Designing a minibinder against a Rhodovulum DUF1127 protein

The target is a DUF1127 domain-containing protein from Rhodovulum, possibly just one domain of it. Its site combines helical surfaces with a connecting loop, and mixes hydrophobic side chains with acidic and other polar ones.

Target sequence: MTTLTHVAAPNAAFIARLSALAEDIRQAGRRYSIRRQTIRELSALSDRDLKDLGIHRCDIGAIAAEASRNA

Starting binder, 90 residues: SHPRIFLMNILFGYLARAAPRVVKAGLEYGKLPKEKVEELAEKIAEKLEKMEKIMEKAEKSEDEEEIEELWRQFKKLHKEVVDKLKIIAQ

Co-folded model of the target and the binder:
Amino acid sequence: MTTLTHVAAPNAAFIARLSALAEDIRQAGRRYSIRRQTIRELSALSDRDLKDLGIHRCDIGAIAAEASRNA
Amino acid sequence: SHPRIFLMNILFGYLARAAPRVVKAGLEYGKLPKEKVEELAEKIAEKLEKMEKIMEKAEKSEDEEEIEELWRQFKKLHKEVVDKLKIIAQ
Repeated sequence: MTTLTHVAAPNAAFIARLSALAEDIRQAGRRYSIRRQTIRELSALSDRDLKDLGIHRCDIGAIAAEASRNA
Repeated sequence: SHPRIFLMNILFGYLARAAPRVVKAGLEYGKLPKEKVEELAEKIAEKLEKMEKIMEKAEKSEDEEEIEELWRQFKKLHKEVVDKLKIIAQ
């Protein structure tokens, strides 16, 4: 006879759901932080640094967006 | 982490993801002969490998002068890769 023990695991499922939500929030925070830091650091580069890299200042947004997607 | 090392990781990752896409598009839709695109792609791969080794060395270094020299080398290679990708994408 199958018992209600299988149903009693709602506490485990609830905890797993909370853990997944917390990880989603942490990932969003990391992505935002990476995007902001990338913009800050690239924007602080001199015109000479950007020329030596082959980057234009209008590229900074795209580079930061790509970096955040891969965080 | 060190601002130079942070930027190297960001910029390397951007190029490493962009290069295969640009080379594939160049082979499929580009104006250059496929042999020329393949030649440029090989040079790009060689330069990316050098950039990765520069990053590895910089990550292990605690010497500011060494990190700045590695940054200078990284910038040069980065521009060389960008210039070759532009040729493929023209």

All structures and outcomes here come from computation, and none from experiment. Each round makes its swaps on the running best, which at first is the starting binder.

1. The binder gets R17V and K75R. R17, on helix 1, forms a salt bridge with target E66 and touches N70, while K75, on helix 3, pairs with target D49 and D52 and lies against L53. The predicted interaction suffers badly, and the variant cannot be placed reliably. Valine cannot form a salt bridge, and arginine keeps the charge but changes its geometry, so either swap could be responsible.

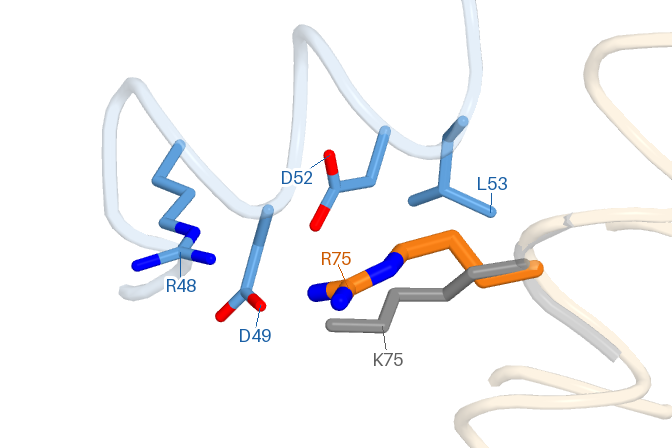
K75R near target D49, D52 and L53, overlaid on the earlier pose, with the old side chain gray, the new one orange and target residues blue. Throughout, dashed lines are the polar contacts of just the one model drawn; only those that persist from model to model count as bonds in the text.

2. R17N comes with H78M. Binder R17 again gives up its place beside target E66 and N70, and H78 rests on target L53 and hydrogen-bonds to its backbone. The variant is predicted to engage the target far less strongly than the running best, and its pose is uncertain. Asparagine is short and neutral, and methionine cannot replace histidine's hydrogen bond, so polar anchors on both helices are probably lost.

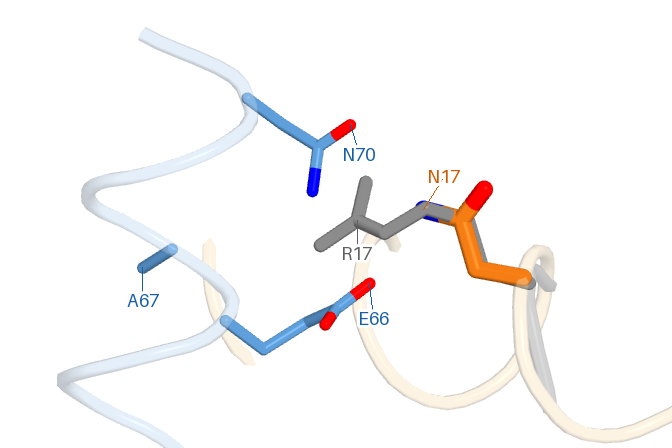
R17N near target E66, A67 and N70, overlaid on the earlier pose.

3. The swaps are E49K on binder helix 2 and A89Q on helix 3, where neither residue has a lasting contact with the target. The variant is a better predicted binder and becomes the running best, carrying both swaps forward. The new side chains also stay clear of the target, and binder R17 lies less snugly against E66 while keeping the salt bridge. The contacts do not explain the gain.

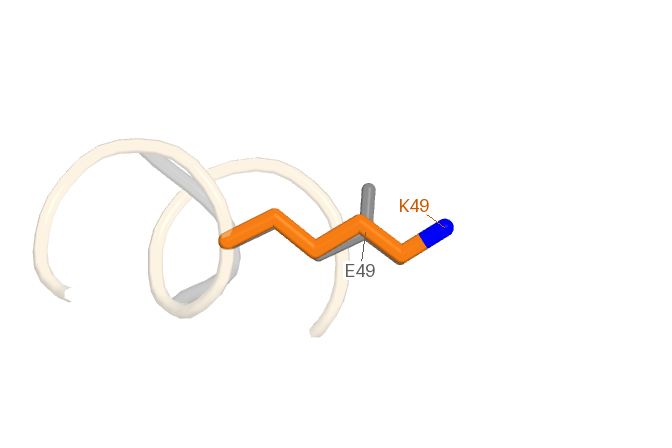
E49K, with no target residue near enough to draw.

4. I10L is paired with K79E. Binder I10 touches target A67, and K79 lies along target D52 and L53. Together the swaps are predicted to be strongly affinity-reducing, and no dependable pose emerges. Glutamate near D52 could be repelled, and leucine branches differently from isoleucine, which may spoil the fit at A67. The two effects cannot be separated.

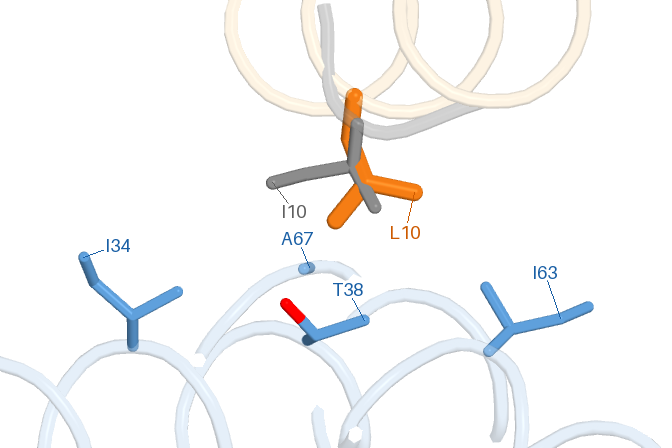
I10L with target I34, T38, I63 and A67.

5. Next are L7M and R17G. Binder L7 nestles against target E41, L42 and L45, and R17 reaches E66 and N70. The modelled interaction suffers severely, leaving the binder's placement unclear. Glycine removes the salt bridge and tends to destabilize a helix, while methionine is more flexible than leucine and may fill its space less well.

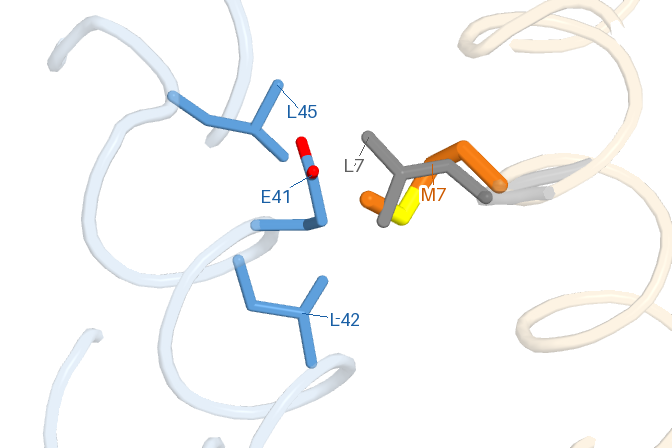
L7M with target E41, L42 and L45.

6. This round combines F6V and R17A. The ring of binder F6 lies across target Q37, T38 and E41, and R17 pairs with E66. The variant is expected to engage the target much less strongly than the running best, and it finds no trustworthy pose. Both side chains shrink, which plausibly weakens the hold at both ends of helix 1.

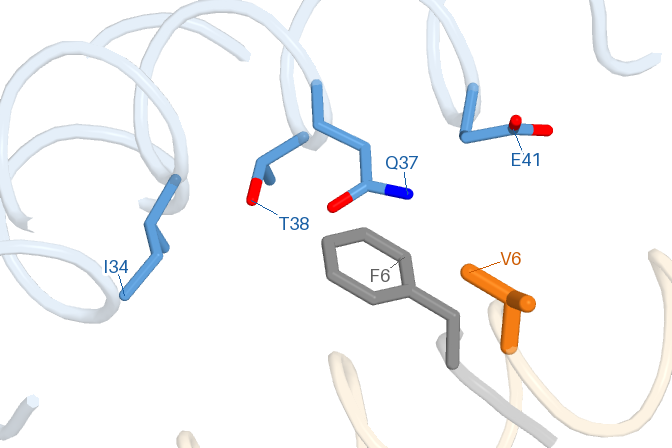
F6V with target I34, Q37, T38 and E41.

7. The binder takes L7F and Y14H. L7 sits among target E41, L42 and L45, and Y14 covers target I63 and E66. The variant is a far worse predicted binder than the running best, with an unresolved pose. Phenylalanine may crowd the space that leucine fills, and histidine offers I63 a smaller, more polar ring. Either could account for the drop.

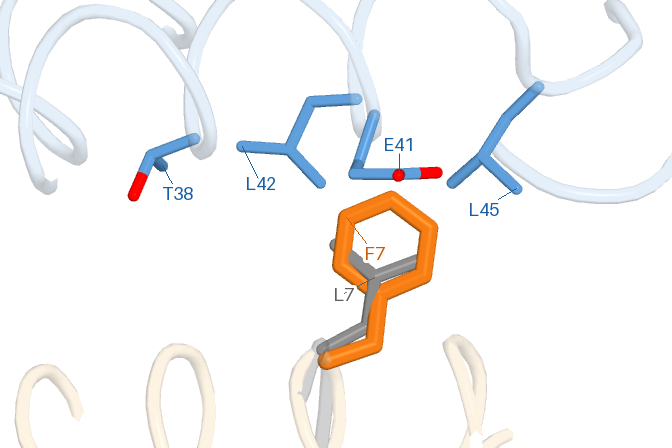
L7F near target T38, E41, L42 and L45, overlaid on the earlier pose.

8. R17S is made alone, replacing the binder's partner for target E66 and N70. The swap is predicted to be affinity-reducing. Serine hydrogen-bonds to E66 but has no charge and does not reach N70, which suggests that a short polar group only partly replaces arginine. This drop is milder than those of the earlier pairs involving R17, so their other swaps may also have cost something.

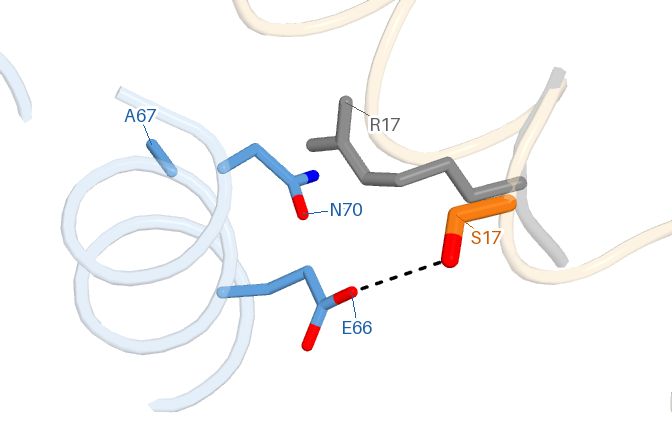
R17S with target E66, A67 and N70.

9. L11I comes with R17Y. In the running best, binder L11 touches target L53 and I55, and R17 keeps its salt bridge to E66. The predicted interaction suffers heavily, and the complex is too uncertain to read contacts from. Tyrosine cannot supply the charge, and isoleucine moves the branch closer to the backbone, perhaps upsetting the fit against the loop.

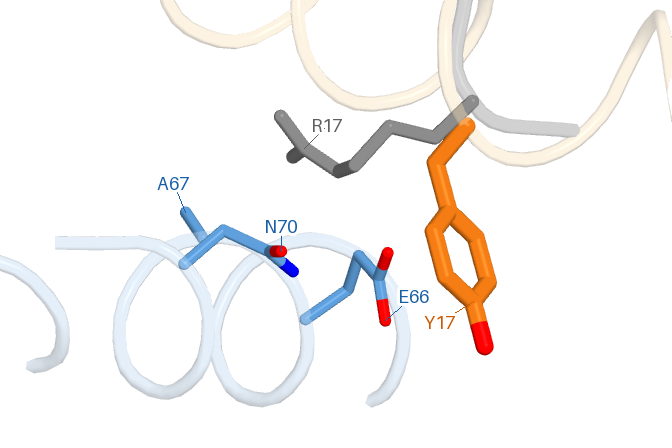
R17Y near target E66, A67 and N70, overlaid on the earlier pose.

10. The swaps are Y14F and A16S. Binder Y14 rests on target I63 and E66, while A16 makes no consistent contact. The variant is predicted to engage the target more strongly than the running best, and both swaps are kept. F14 touches the same residues as tyrosine, and S16 stays out of the interface. A ring without a hydroxyl may suit the hydrophobic I63 better, though this round cannot assign the credit.

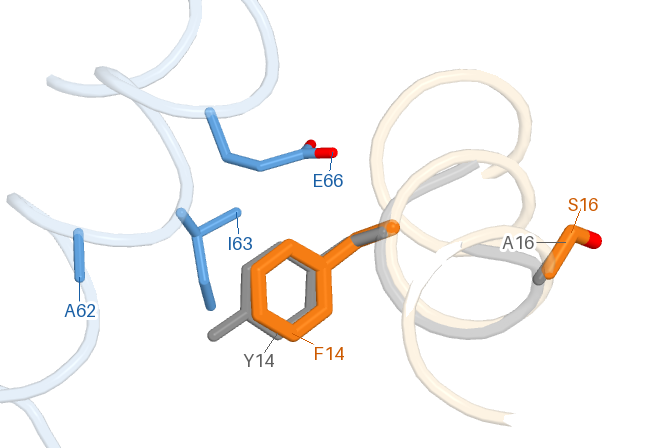
Y14F and A16S with target A62, I63 and E66.

11. F6T is paired with R17K. Binder F6 spans target Q37, T38 and E41, and R17 meets E66 and N70. The variant is a much worse predicted binder than the running best. T6 only grazes E41, and K17 touches E66 and hydrogen-bonds to N70 but forms no salt bridge. Binder I10 moves from target A67 to E41 and L42, binder L11 and H78 lose target I55, and a new salt bridge from binder R4 to target D49 fails to compensate. Helix 1 seems to have shifted.

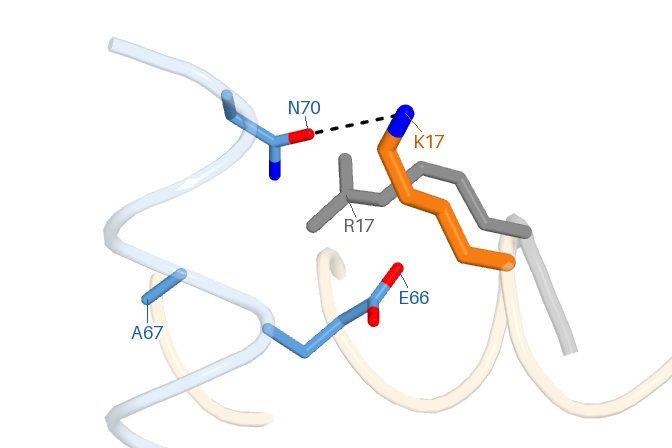
R17K with target E66, A67 and N70.

12. The binder gets F6M and K86R. F6 covers target Q37, T38 and E41, and K86, on helix 3, just brushes target G54. The pair is predicted to be sharply affinity-reducing. R86 gains a hydrogen bond to the G54 backbone and a salt bridge to target D59, and binder R21 pairs with target E66 but comes close to the like-charged R69. M6 holds only E41, and binder L7, I10 and L11 lose target L42, A67 and I55, respectively. The added polar contacts apparently cannot repay the lost packing.

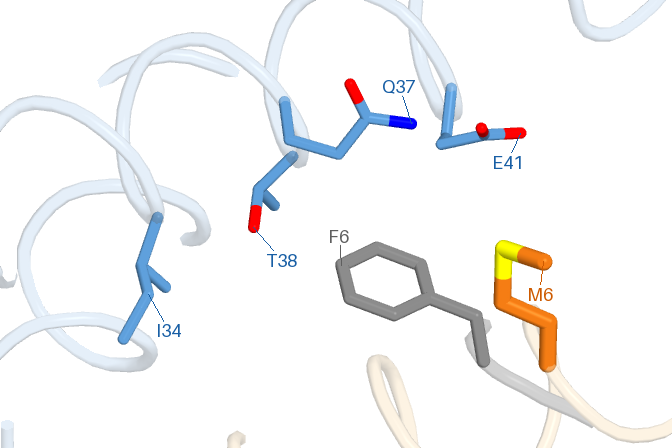
F6M with target I34, Q37, T38 and E41.

13. F6M now comes with L7V, changing the binder neighbors that together cover target Q37, T38, E41, L42 and L45. The computed interaction suffers greatly. M6 retains only E41 and V7 only L45. Binder I10 leaves target A67 for T38 and L42, and binder R4 again pairs with target D49. The slimmer side chains probably let helix 1 settle into a poorer position.

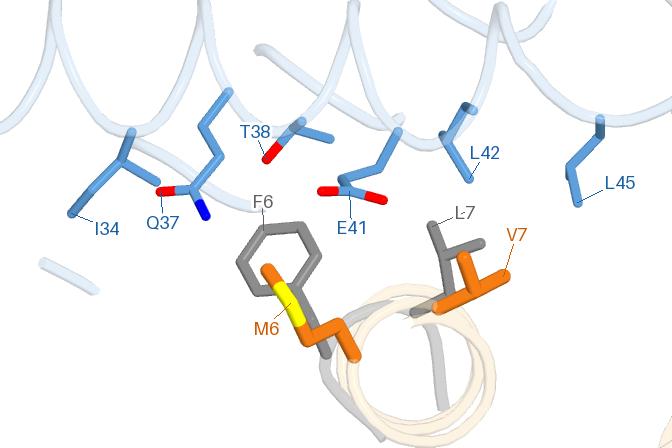
F6M and L7V with target Q37, T38, E41, L42 and L45.

14. The swaps are L11I and F14Y, the latter restoring the original tyrosine. Binder L11 touches target L53 and I55, and F14 touches I63 and E66. The variant is predicted to engage the target less strongly than the running best. Yet both positions keep their partners, I11 adds target L42, and binder F74 and K79 make new contacts with target L53. The contacts do not explain the loss. It fits a preference for phenylalanine at 14, but L11I could equally be the cause.

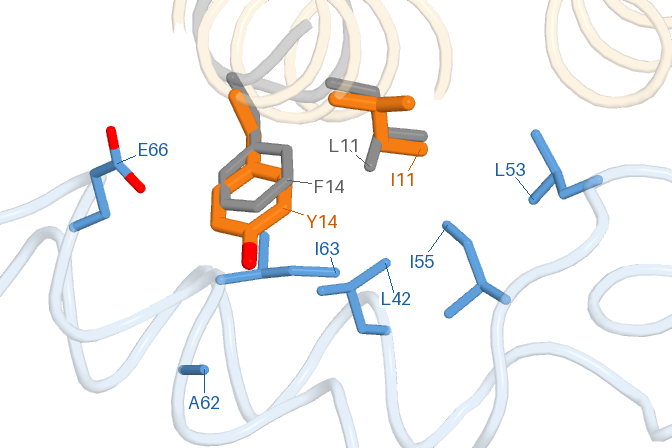
L11I and F14Y with target L42, L53, I55, I63 and E66.

15. H2N changes a residue at the start of binder helix 1 that has no regular contact with the target. The variant is about as good a predicted binder as the running best, which stays as it is. Asparagine makes no lasting contact either, so the position likely matters little to the interface.

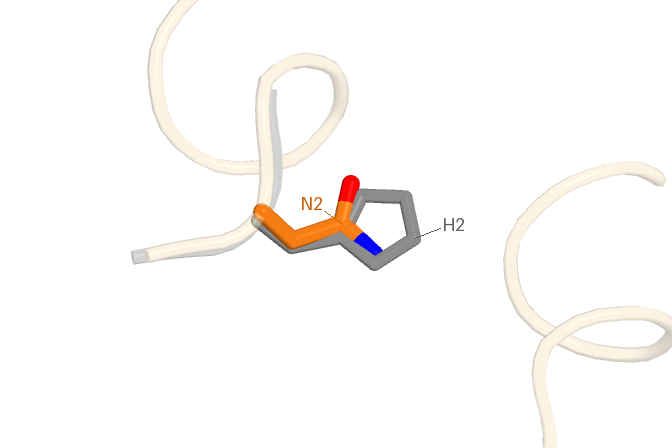
H2N, with no target residue close enough to show.

16. L11F is made alone, at the binder position that meets target L53 and I55. The swap is predicted to be affinity-reducing. F11 keeps L53 but trades I55 for L42. Binder H78 loses I55 and its hydrogen bond to the L53 backbone, and binder R17 loses its salt bridge to target E66. New contacts from binder P3, R4 and F14 do not make up for this. The ring is probably too bulky and displaces both binding helices.

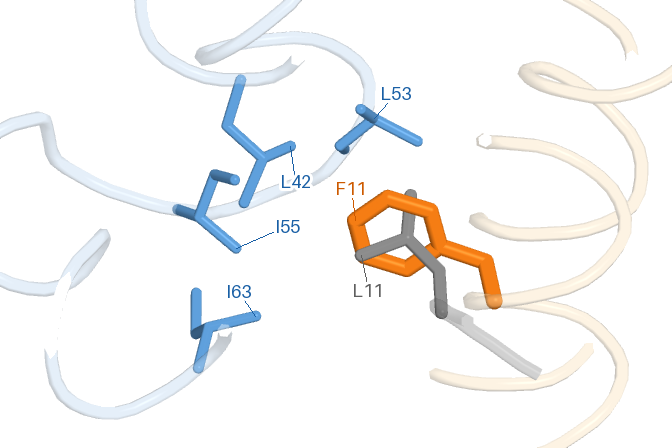
L11F with target L42, L53, I55 and I63.

17. R17F puts a ring where the binder's arginine meets target E66 and N70. The predicted interaction suffers. F17 leans against E66, but the salt bridge and the N70 contact are gone, and binder L11 shifts from target I55 to I63. As with serine, touching E66 seems insufficient without arginine's charge and reach.

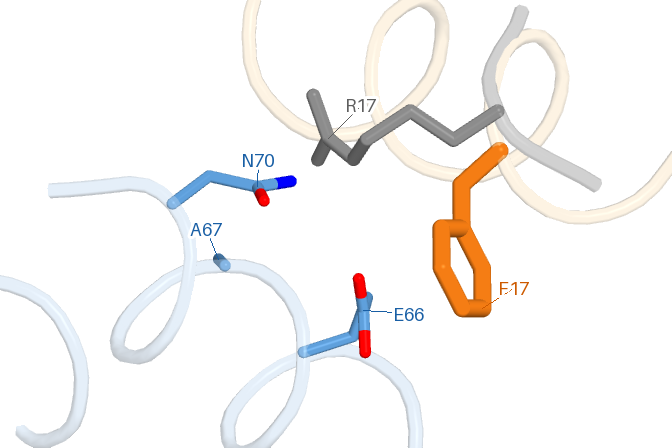
R17F with target E66, A67 and N70.

18. K84L changes a residue on binder helix 3 that does not regularly touch the target. The variant is predicted to engage the target more strongly than the running best and takes its place. L84 also stays off the interface, so contacts offer no explanation. Leucine might steady the binder's own helices, but that is conjecture.

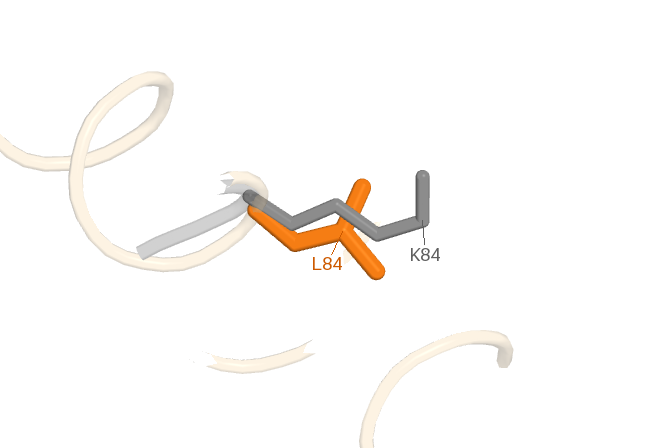
K84L, with no target residue within drawing range.

19. P3T is combined with R17F. Binder P3 lightly brushes target E41, and R17 meets E66 and N70. The variant is a far worse predicted binder than the running best. T3 still only skims E41, and F17 touches E66 without a salt bridge. The drop is larger than for R17F alone, hinting that proline helps shape the start of helix 1, although the background now also contains K84L.

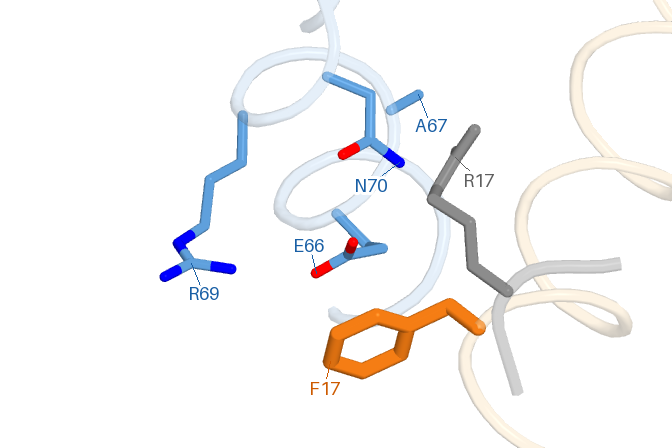
R17F with target E66, A67, R69 and N70.

The best design overall comes from round 18 and carries Y14F, A16S, E49K, K84L and A89Q. It is predicted to bind far better than the start, with a confidently modelled interface, although F14 is its only new residue that touches the target.

Final sequence: SHPRIFLMNILFGFLSRAAPRVVKAGLEYGKLPKEKVEELAEKIAEKLKKMEKIMEKAEKSEDEEEIEELWRQFKKLHKEVVDLLKIIQQ

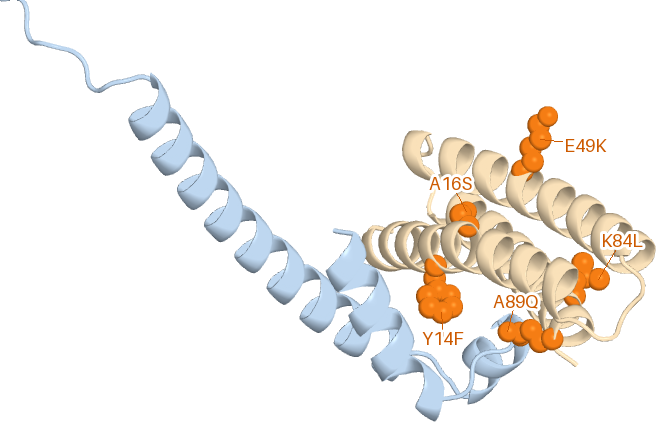
The final complex, with the target pale blue, the binder pale orange and the side chains that differ from the start as orange spheres.

The predictions favor a closely fitted hydrophobic stripe on binder helix 1. That means an aromatic F6 across target Q37, T38 and E41, a leucine at 7 against L42 and L45, an isoleucine at 10 against A67, and a leucine at 11 against L53 and I55. Binder position 14 appears to suit a phenylalanine over target I63 and E66, and position 17 favors arginine, which pairs with E66 and reaches N70.

On helix 3, the favored designs surround target L53 with binder W71, K75, H78 and K79. K75 supplies positive charge for target D49 and D52, and H78 hydrogen-bonds to the L53 backbone. Support for these choices is weaker, since W71 is never varied and the others change only in pairs.

The predictions argue most directly against a bulky ring at binder position 11 and against losing the arginine at 17. Paired swaps also warn against smaller side chains at 6, reshaping 7 or 10, and an acid at 79. Extra salt bridges at the rim do not rescue disturbed packing in these models, whereas positions away from the interface can offer predicted gains and are worth exploring.